# An antibody Fv against a phage tail protein

Target, a phage tail protein or one domain of it: MSNTYKTISGDMWDSIAFKALGGERYTDRLIKANLQYRETVIFPAGVVLELPAIEPEISAALPPWKEAGNE

Starting Fv, with heavy and light chains each numbered sequentially: VH: QVQLQQSGPELVRPGVSVKISCKGSGHGFSESNIHWVRQSHVKSLEWIGVIVVLSGLINYNQRFKGKATMTVDKSSSTAYLELARLTSEDSAIYYCSREDLETLANLAYWGQGTTLTVSS VL: DIMLTQSPLSLPVSLGDQASISCRSSQGLVDIFGNTYLEWYLQKPGQSPKLLIYKASNRFSGVPDRFSGSGSGTDFILKISRVEAEDLGVYYCFQSFDSPETFGGGTKLEIK

Predicted structure:
């Protein structure tokens, strides 16, 4: 299980939280795990971030049977 | 309107250092990342690295570590590229560039270029 | 490092022709949302490069609609539907997916 995310040019905190953690609601947890970068608005490529542990049902991801046409 | 204005051409001897400036005007300099790119007569475009203006975070292309030093002065909206221990292989045109903040298109705005000639 | 290989190196055309320029990446440039981190630039003689296409297929502001970008996986194409004199110069592809960010070697579009 990967504990890291390498940024792509143009990444922002909320888009990374959505991509790597399953929801923008996890943005604060992501920042807390990477406080040395907290002032960054737009990431360049190649920055390695630590990923906090997130349980699947706490993420914004839907169960497989709900992905068709629901939030 | 976004503009990047670079310092003028440099003709220098081998072994010295040079510092090239890139002054931004218009909106968004402090929120942006400033890239440096070089172009030699032999080679196409090479990416040197990027500096995040707001935080000072820097990512160098490994090929330019020890050669290039990037800094930024937020109060004057100016980024700098210093090149050390120059040789004829460093003769090139050096560009600064930044992204478009609305689309996040990379390298959307470019300075006019600074020609560096290192005499043999 | 991600290597970008452009072809052809030189593309002679007559005005009004269609032109196609290829860029092949040594690895995929797509994130999990389907965004493709490939840009195209034109550099006219004596000028800085100018952005034409971002995210593989989107024209940047002010770019004529005769320019189009496409591609899948690792293979990308820039097309010019009717070449005009102002389109002559060297075309570069560029990837911003991983560090170091890298350029293709360039394709010179020139008159026959």
């Amino acid at each position: 299980m990967s504990n890291t995310y390498k940024t792509i040019s143009g990444d922002m905190w909320d888009s990374i939280a959505f991509k790597a953690l399953g929801g923008e609601r996890y943005t604060d947890r992501l920042i807390k795990a990477n406080l040395q970068y907290r002032e960054t608005v737009i990431f360049p490529a190649g920055v390695v971030l630590e990923l906090p542990a997130i349980e699947p049902e706490i993420s914004a991801a839907l169960p497989p049977w709900k992905e068709a046409g629901n939030e | 309107q976004v503009q990047l204005q670079q310092s003028g051409p440099e003709l220098v001897r081998p072994g010295v250092s040079v510092k090239i400036s890139c002054k931004g005007s218009g909106h968004g300099f402090s929120e942006s990342n400033i890239h440096w790119v070089r172009q030699s007569h032999v080679k196409s475009l090479e990416w040197i690295g990027v500096i995040v203006v707001l935080s000072g975070l820097i990512n160098y292309n490994q090929r330019f570590k020890g050669k290039a030093t990037m800094t930024v002065d937020k109060s004057s909206s100016t980024a700098y590229l210093e090149l050390a221990r120059l040789t004829s292989e460093d003769s090139a045109i050096y560009y600064c560039s930044r992204e478009d903040l609305e689309t996040l298109a990379n390298l959307a705005y470019w300075g006019q270029g600074t020609t560096l000639t290192v005499s043999s | 490092d991600i290597m970008l290989t452009q072809s052809p190196l030189s593309l002679p055309v007559s005005l009004g022709d269609q032109a196609s320029i290829s860029c092949r990446s040594s690895q995929g440039l797509v994130d999990i949302f389907g965004n493709t981190y490939l840009e195209w630039y034109l550099q006219k003689p004596g000028q800085s490069p100018k952005l034409l296409i971002y995210k593989a297929s989107n024209r940047f502001s002010g770019v004529p609609d005769r320019f189009s970008g496409s591609g899948s996986g690792t293979d990308f194409i820039l097309k010019i539907s009717r070449v005009e004199a102002e389109d002559l110069g060297v075309y570069y592809c560029f990837q911003s997916f991983d560090s170091p960010e890298t350029f293709g070697g360039g394709t010179k579009l020139e008159i026959k």

All structures and effects on binding described here are computer predictions, not measurements.

## Around target Ser9 and Gly10

Heavy L104S is predicted to weaken binding greatly relative to the starting design, which serves as the reference. Heavy Leu104, in CDR-H3, only grazes target Gly10, Met12 and Ile42, yet with serine there the model cannot place the Fv reliably on the target. Such faint contacts do not account for so large a loss. The bulk of leucine may help fill the edge of the interface or support the loop, which a small serine would do poorly.

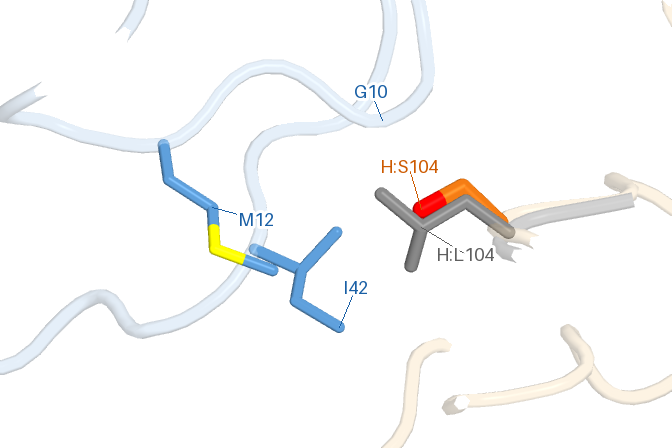
Heavy L104S beside target Gly10, Met12 and Ile42, with the old side chain in gray, the new one in orange and target residues in blue. These views use one predicted model apiece and draw its polar contacts as dashes; a bond that most other predictions lack is treated as absent in the text.

The light I32K/S96E mutant is a much poorer predicted binder. In the reference, light Ile32 in CDR-L1 rests against target Lys19, and light Ser96 in CDR-L3 forms a backbone-to-backbone hydrogen bond with target Ser9. The mutant has no dependable bound structure. A lysine at 32 could repel target Lys19, while a glutamate at 96 could crowd a spot where the backbones must come close. Either mutation or both may be responsible.

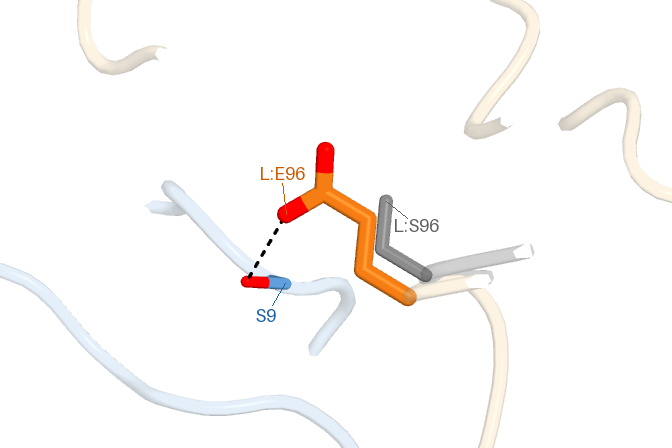
Light S96E shown with target Ser9.

## Around target Pro44 and Ile8

Heavy V50D/L54F is expected to hurt badly. Both positions are in CDR-H2, where heavy Val50 lies against target Pro44 and heavy Leu54 against target Val41. These nonpolar contacts give way to an uncertain binding mode. Aspartate would be costly to bury against a proline ring, and phenylalanine may not fit where leucine does, but the pair cannot separate these explanations.

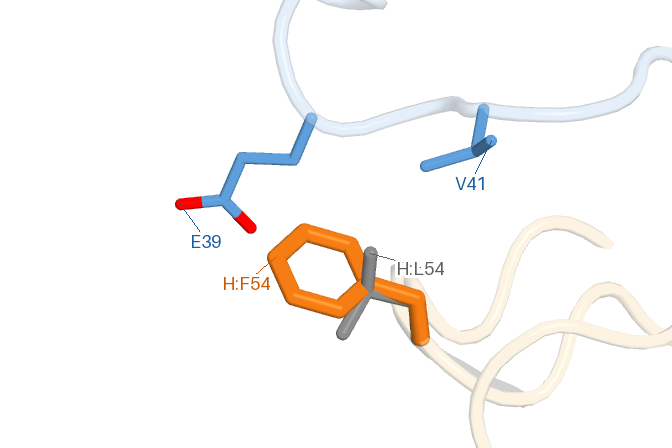
Heavy L54F, overlaid on the reference pose, with target Glu39 and Val41.

With light F97K, predicted binding is weaker. Light Phe97 in CDR-L3 covers target Ile8, and the lysine mutant yields no trustworthy complex. Isoleucine offers only hydrocarbon, so a flexible, charged side chain is probably a poor substitute for the ring. The nearby positive charge of target Lys6 may add to the cost.

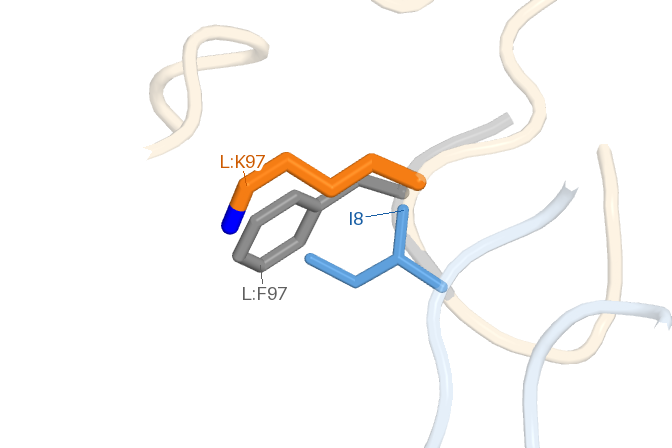
Light F97K shown with target Ile8.

Heavy S55T with light F97W is predicted to diminish binding sharply. Heavy Ser55 in CDR-H2 sits against target Glu39, and light Phe97 against target Ile8. Where the new side chains would lie is unclear, because the model settles on no convincing arrangement. Both mutations preserve the general chemistry while adding bulk, which suggests that at least one site has little room to spare.

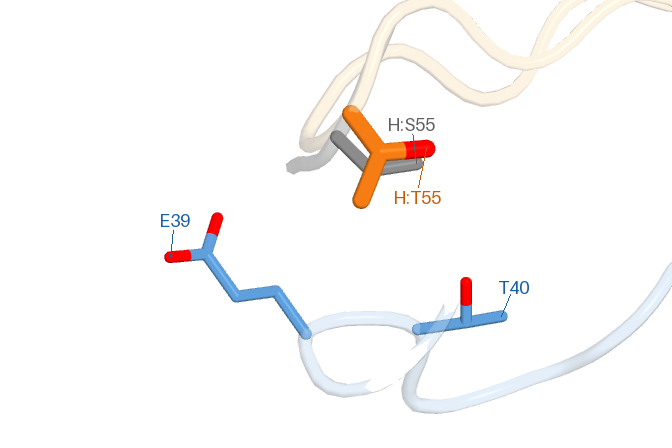
Heavy S55T shown with target Glu39 and Thr40.

Heavy V50F on its own makes a far poorer predicted binder. The contact between heavy Val50 and target Pro44 is again disturbed, this time with no charge involved, and again the complex cannot be modelled with confidence. Phenylalanine is probably too large for the space. Taken with the earlier aspartate mutant, this suggests that the position suits a side chain that is both compact and nonpolar.

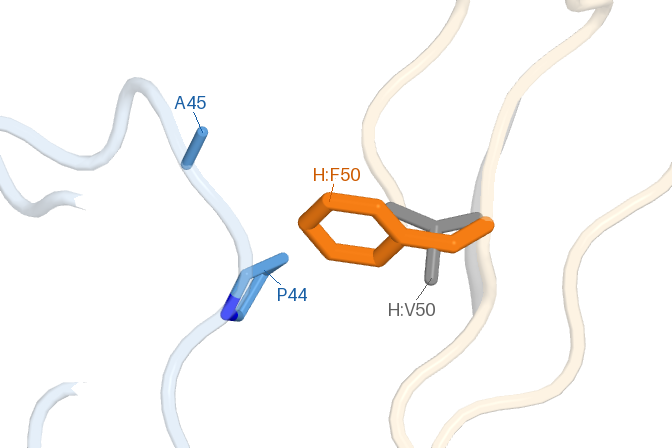
Heavy V50F, overlaid on the reference pose, with target Pro44 and Ala45.

## Target Lys6, Phe18 and Lys19

Light D98Y is predicted to weaken binding severely. Light Asp98 in CDR-L3 forms a salt bridge with target Lys6, and the tyrosine mutant has no well-defined position on the target. Losing the charge pair is the simplest explanation, although the larger ring could also be hard to accommodate.

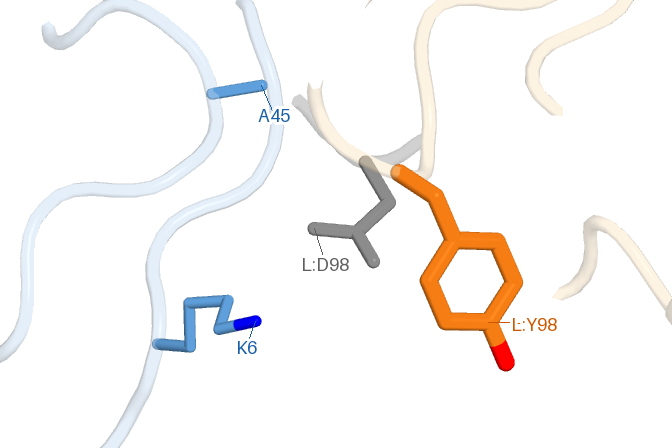
Light D98Y, overlaid on the reference pose, with target Lys6 and Ala45.

Predicted binding is also much weaker for light D31Y/I32Y. These CDR-L1 neighbours share target Lys19: light Asp31 pairs with its charge, while light Ile32 packs against it. The mutant gives no reliable structure from which to read new contacts. The mutations remove the counter-charge and put two large rings side by side, and either change could explain the result. The starting design is still the reference.

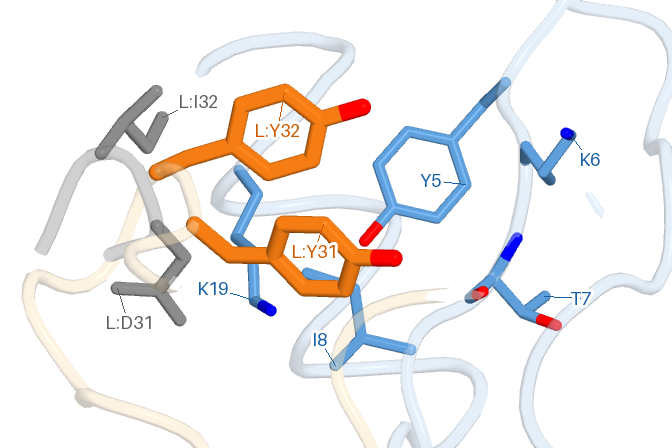
Light D31Y/I32Y, overlaid on the reference pose, with target Tyr5, Lys6, Thr7, Ile8 and Lys19.

Heavy S30T with light F33I is predicted to strengthen binding greatly, and this mutant becomes the reference. Heavy position 30, in CDR-H1, makes no consistent contact with the target as either serine or threonine. Light position 33, in CDR-L1, packs against the helical target residues Phe18 and Lys19 both before and after the change.

Since the partners stay the same, the contacts alone do not explain the gain. Isoleucine may fit against the helix more comfortably than a rigid ring, but an indirect effect of heavy Thr30 cannot be excluded. Both mutations are carried forward.

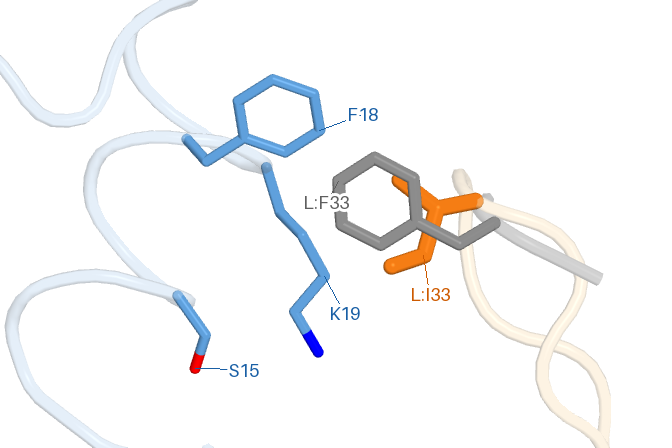
Light F33I shown with target Ser15, Phe18 and Lys19.

## The target's Ile8–Gly10 loop and adjoining helix

Heavy N106A is expected to help, and it joins the reference. Heavy Asn106 in CDR-H3 hydrogen-bonds to target Ser9, whereas alanine makes only glancing contact with it. Meanwhile heavy Leu104 gains a packing contact with target Gly10. The smaller residue may let the loop settle closer to the target. A hydrogen bond does not always repay the cost of taking its polar groups out of water, and this one appears dispensable.

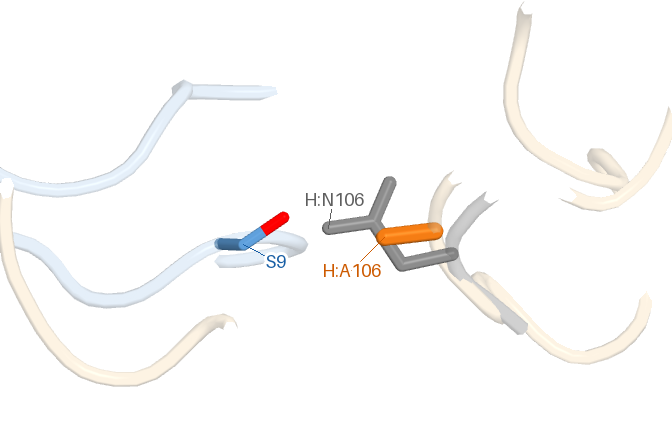
Heavy N106A shown with target Ser9.

Light I33Y gives a much poorer predicted binder. Tyrosine lies against target Phe18 and Lys19 just as light Ile33 does, so no lost partner explains the drop. Its ring may fit awkwardly, or its hydroxyl may be poorly placed. The result agrees with the idea that a smaller side chain suits this site, though it does not establish what the earlier F33I contributed by itself.

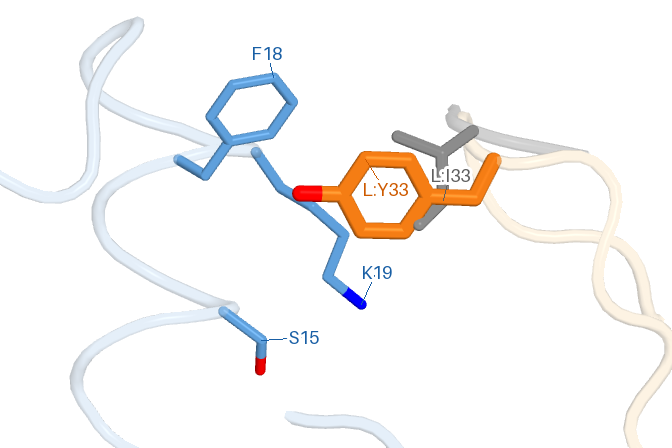
Light I33Y shown with target Ser15, Phe18 and Lys19.

Heavy A106N with light F97I is predicted to diminish binding. The returning heavy Asn106 restores its hydrogen bond to target Ser9, and light Ile97 keeps the contact that phenylalanine makes with target Ile8. Undoing the favorable alanine mutation could be enough to cause the decline, so little can be concluded about isoleucine at light 97. The reference keeps heavy Ala106 and light Phe97.

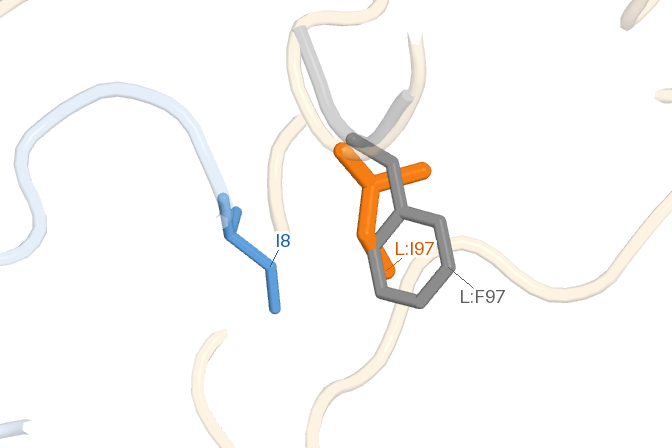
Light F97I shown with target Ile8.

## CDR-H3 and target Ile42

Heavy E99L is predicted to boost binding and is carried into the reference. Heavy Glu99 in CDR-H3 just brushes target Ile42, while leucine packs against it. Replacing a carboxylate with hydrocarbon beside an isoleucine plausibly improves the fit and avoids partly burying a charge. Other contacts shift as well: heavy Ser55 now reaches target Thr40, and heavy Leu104 loses its contact with target Ile42.

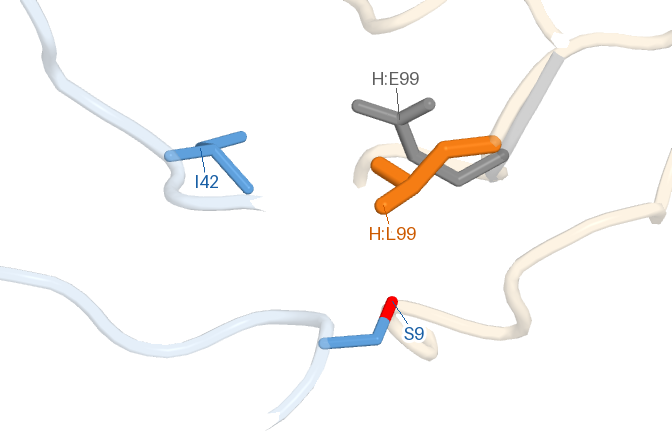
Heavy E99L shown with target Ser9 and Ile42.

Heavy L104F with light I33T leaves predicted binding about the same. Heavy Phe104 retains leucine's contacts with target Gly10 and Met12 and extends to target Ile42. Light Thr33, branched like isoleucine but smaller and more polar, still meets target Phe18 and Lys19. Both mutations may be neutral, or a gain from one may offset a loss from the other. Neither is kept.

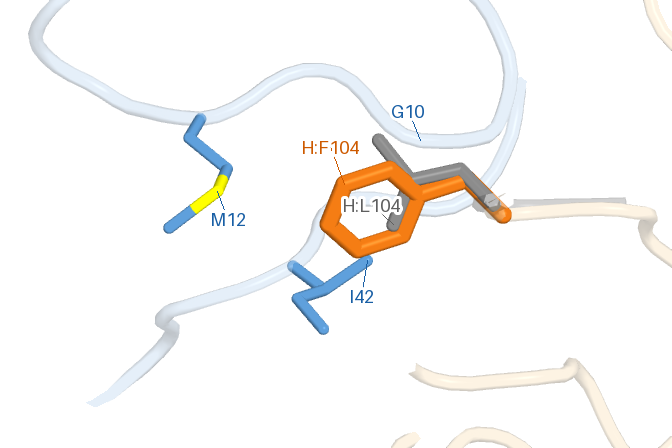
Heavy L104F shown with target Gly10, Met12 and Ile42.

Heavy L104H is likewise expected to make little difference, and leucine stays. Histidine preserves the packing against target Gly10 and Met12 and adds a hydrogen bond to the backbone of target Gly10, with no evident net benefit. Because a polar ring is tolerated here while serine fares badly in the starting design, size seems to matter more than strict hydrophobicity at this position.

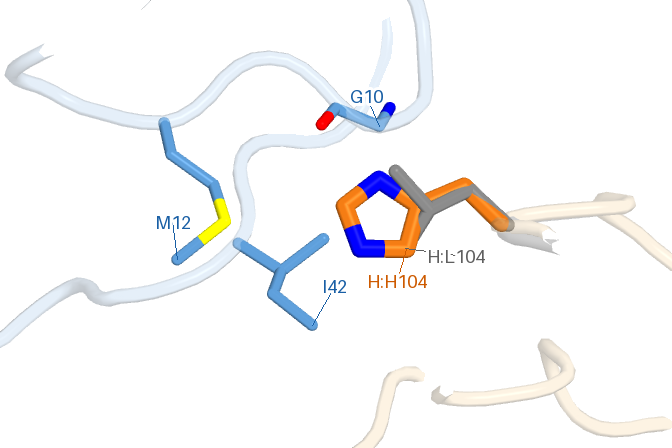
Heavy L104H shown with target Gly10, Met12 and Ile42.

## CDR-L3 and target Lys6

For light F97V/D98Y, predicted binding is far weaker than for the reference. Light Val97 still touches target Ile8, but light Tyr98 gives up the salt bridge to target Lys6 and finds no steady partner. Light Glu101 also loses contact with target Ala45, while heavy Leu104 regains target Ile42. D98Y alone is very damaging in the starting design, so it is the likelier cause here, although the smaller valine may contribute.

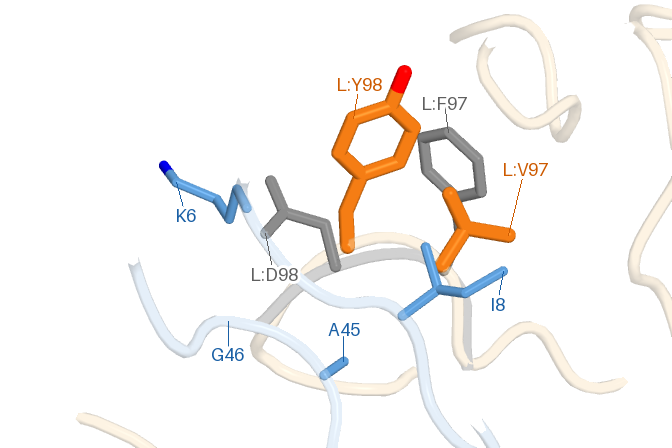
Light F97V/D98Y shown with target Lys6, Ile8, Ala45 and Gly46.

## The whole complex

The best design carries heavy S30T/E99L/N106A and light F33I. It is a much better predicted binder than the starting Fv, and its interface is modelled with confidence.

Its sequence is: VH: QVQLQQSGPELVRPGVSVKISCKGSGHGFTESNIHWVRQSHVKSLEWIGVIVVLSGLINYNQRFKGKATMTVDKSSSTAYLELARLTSEDSAIYYCSRLDLETLAALAYWGQGTTLTVSS VL: DIMLTQSPLSLPVSLGDQASISCRSSQGLVDIIGNTYLEWYLQKPGQSPKLLIYKASNRFSGVPDRFSGSGSGTDFILKISRVEAEDLGVYYCFQSFDSPETFGGGTKLEIK

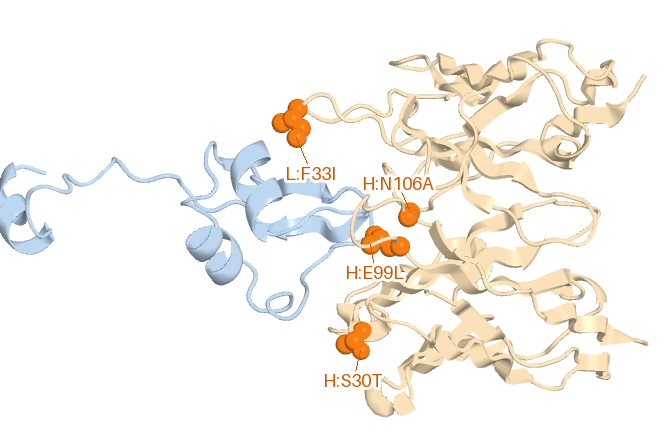
The final complex, with the target in pale blue, the Fv in pale orange and the side chains that differ from the start as orange spheres.

## What this target wants

Along the target's Ile42–Ala45 loop, the predictions favor closely fitted nonpolar side chains: leucine at heavy 99 against target Ile42, and valine at heavy 50 against target Pro44. Heavy Val52 and Leu57 also meet that proline, and heavy Asn33 and Asn59 hydrogen-bond to the loop's backbone, though these positions are untested. Heavy Ser55 adds packing and a hydrogen bond at target Thr40.

Around target Ile8 to Met12, they favor phenylalanine at light 97, alanine at heavy 106 and a sizeable residue such as leucine or histidine at heavy 104. The backbone hydrogen bond from light Ser96 to target Ser9 persists in the best design.

At the target's lysines, they favor keeping acidic partners: light Asp98 for target Lys6 and, on less direct evidence, light Asp31 for target Lys19. Isoleucines at light 32 and 33 complete the contact with the target helix.

The predictions argue against large rings at heavy 50 and at light 33 and 98, charged residues against the hydrophobic patches, and shrinking heavy 104 to serine. They give no reason to chase hydrogen bonds from heavy 104 or 106, where fit appears to count for more.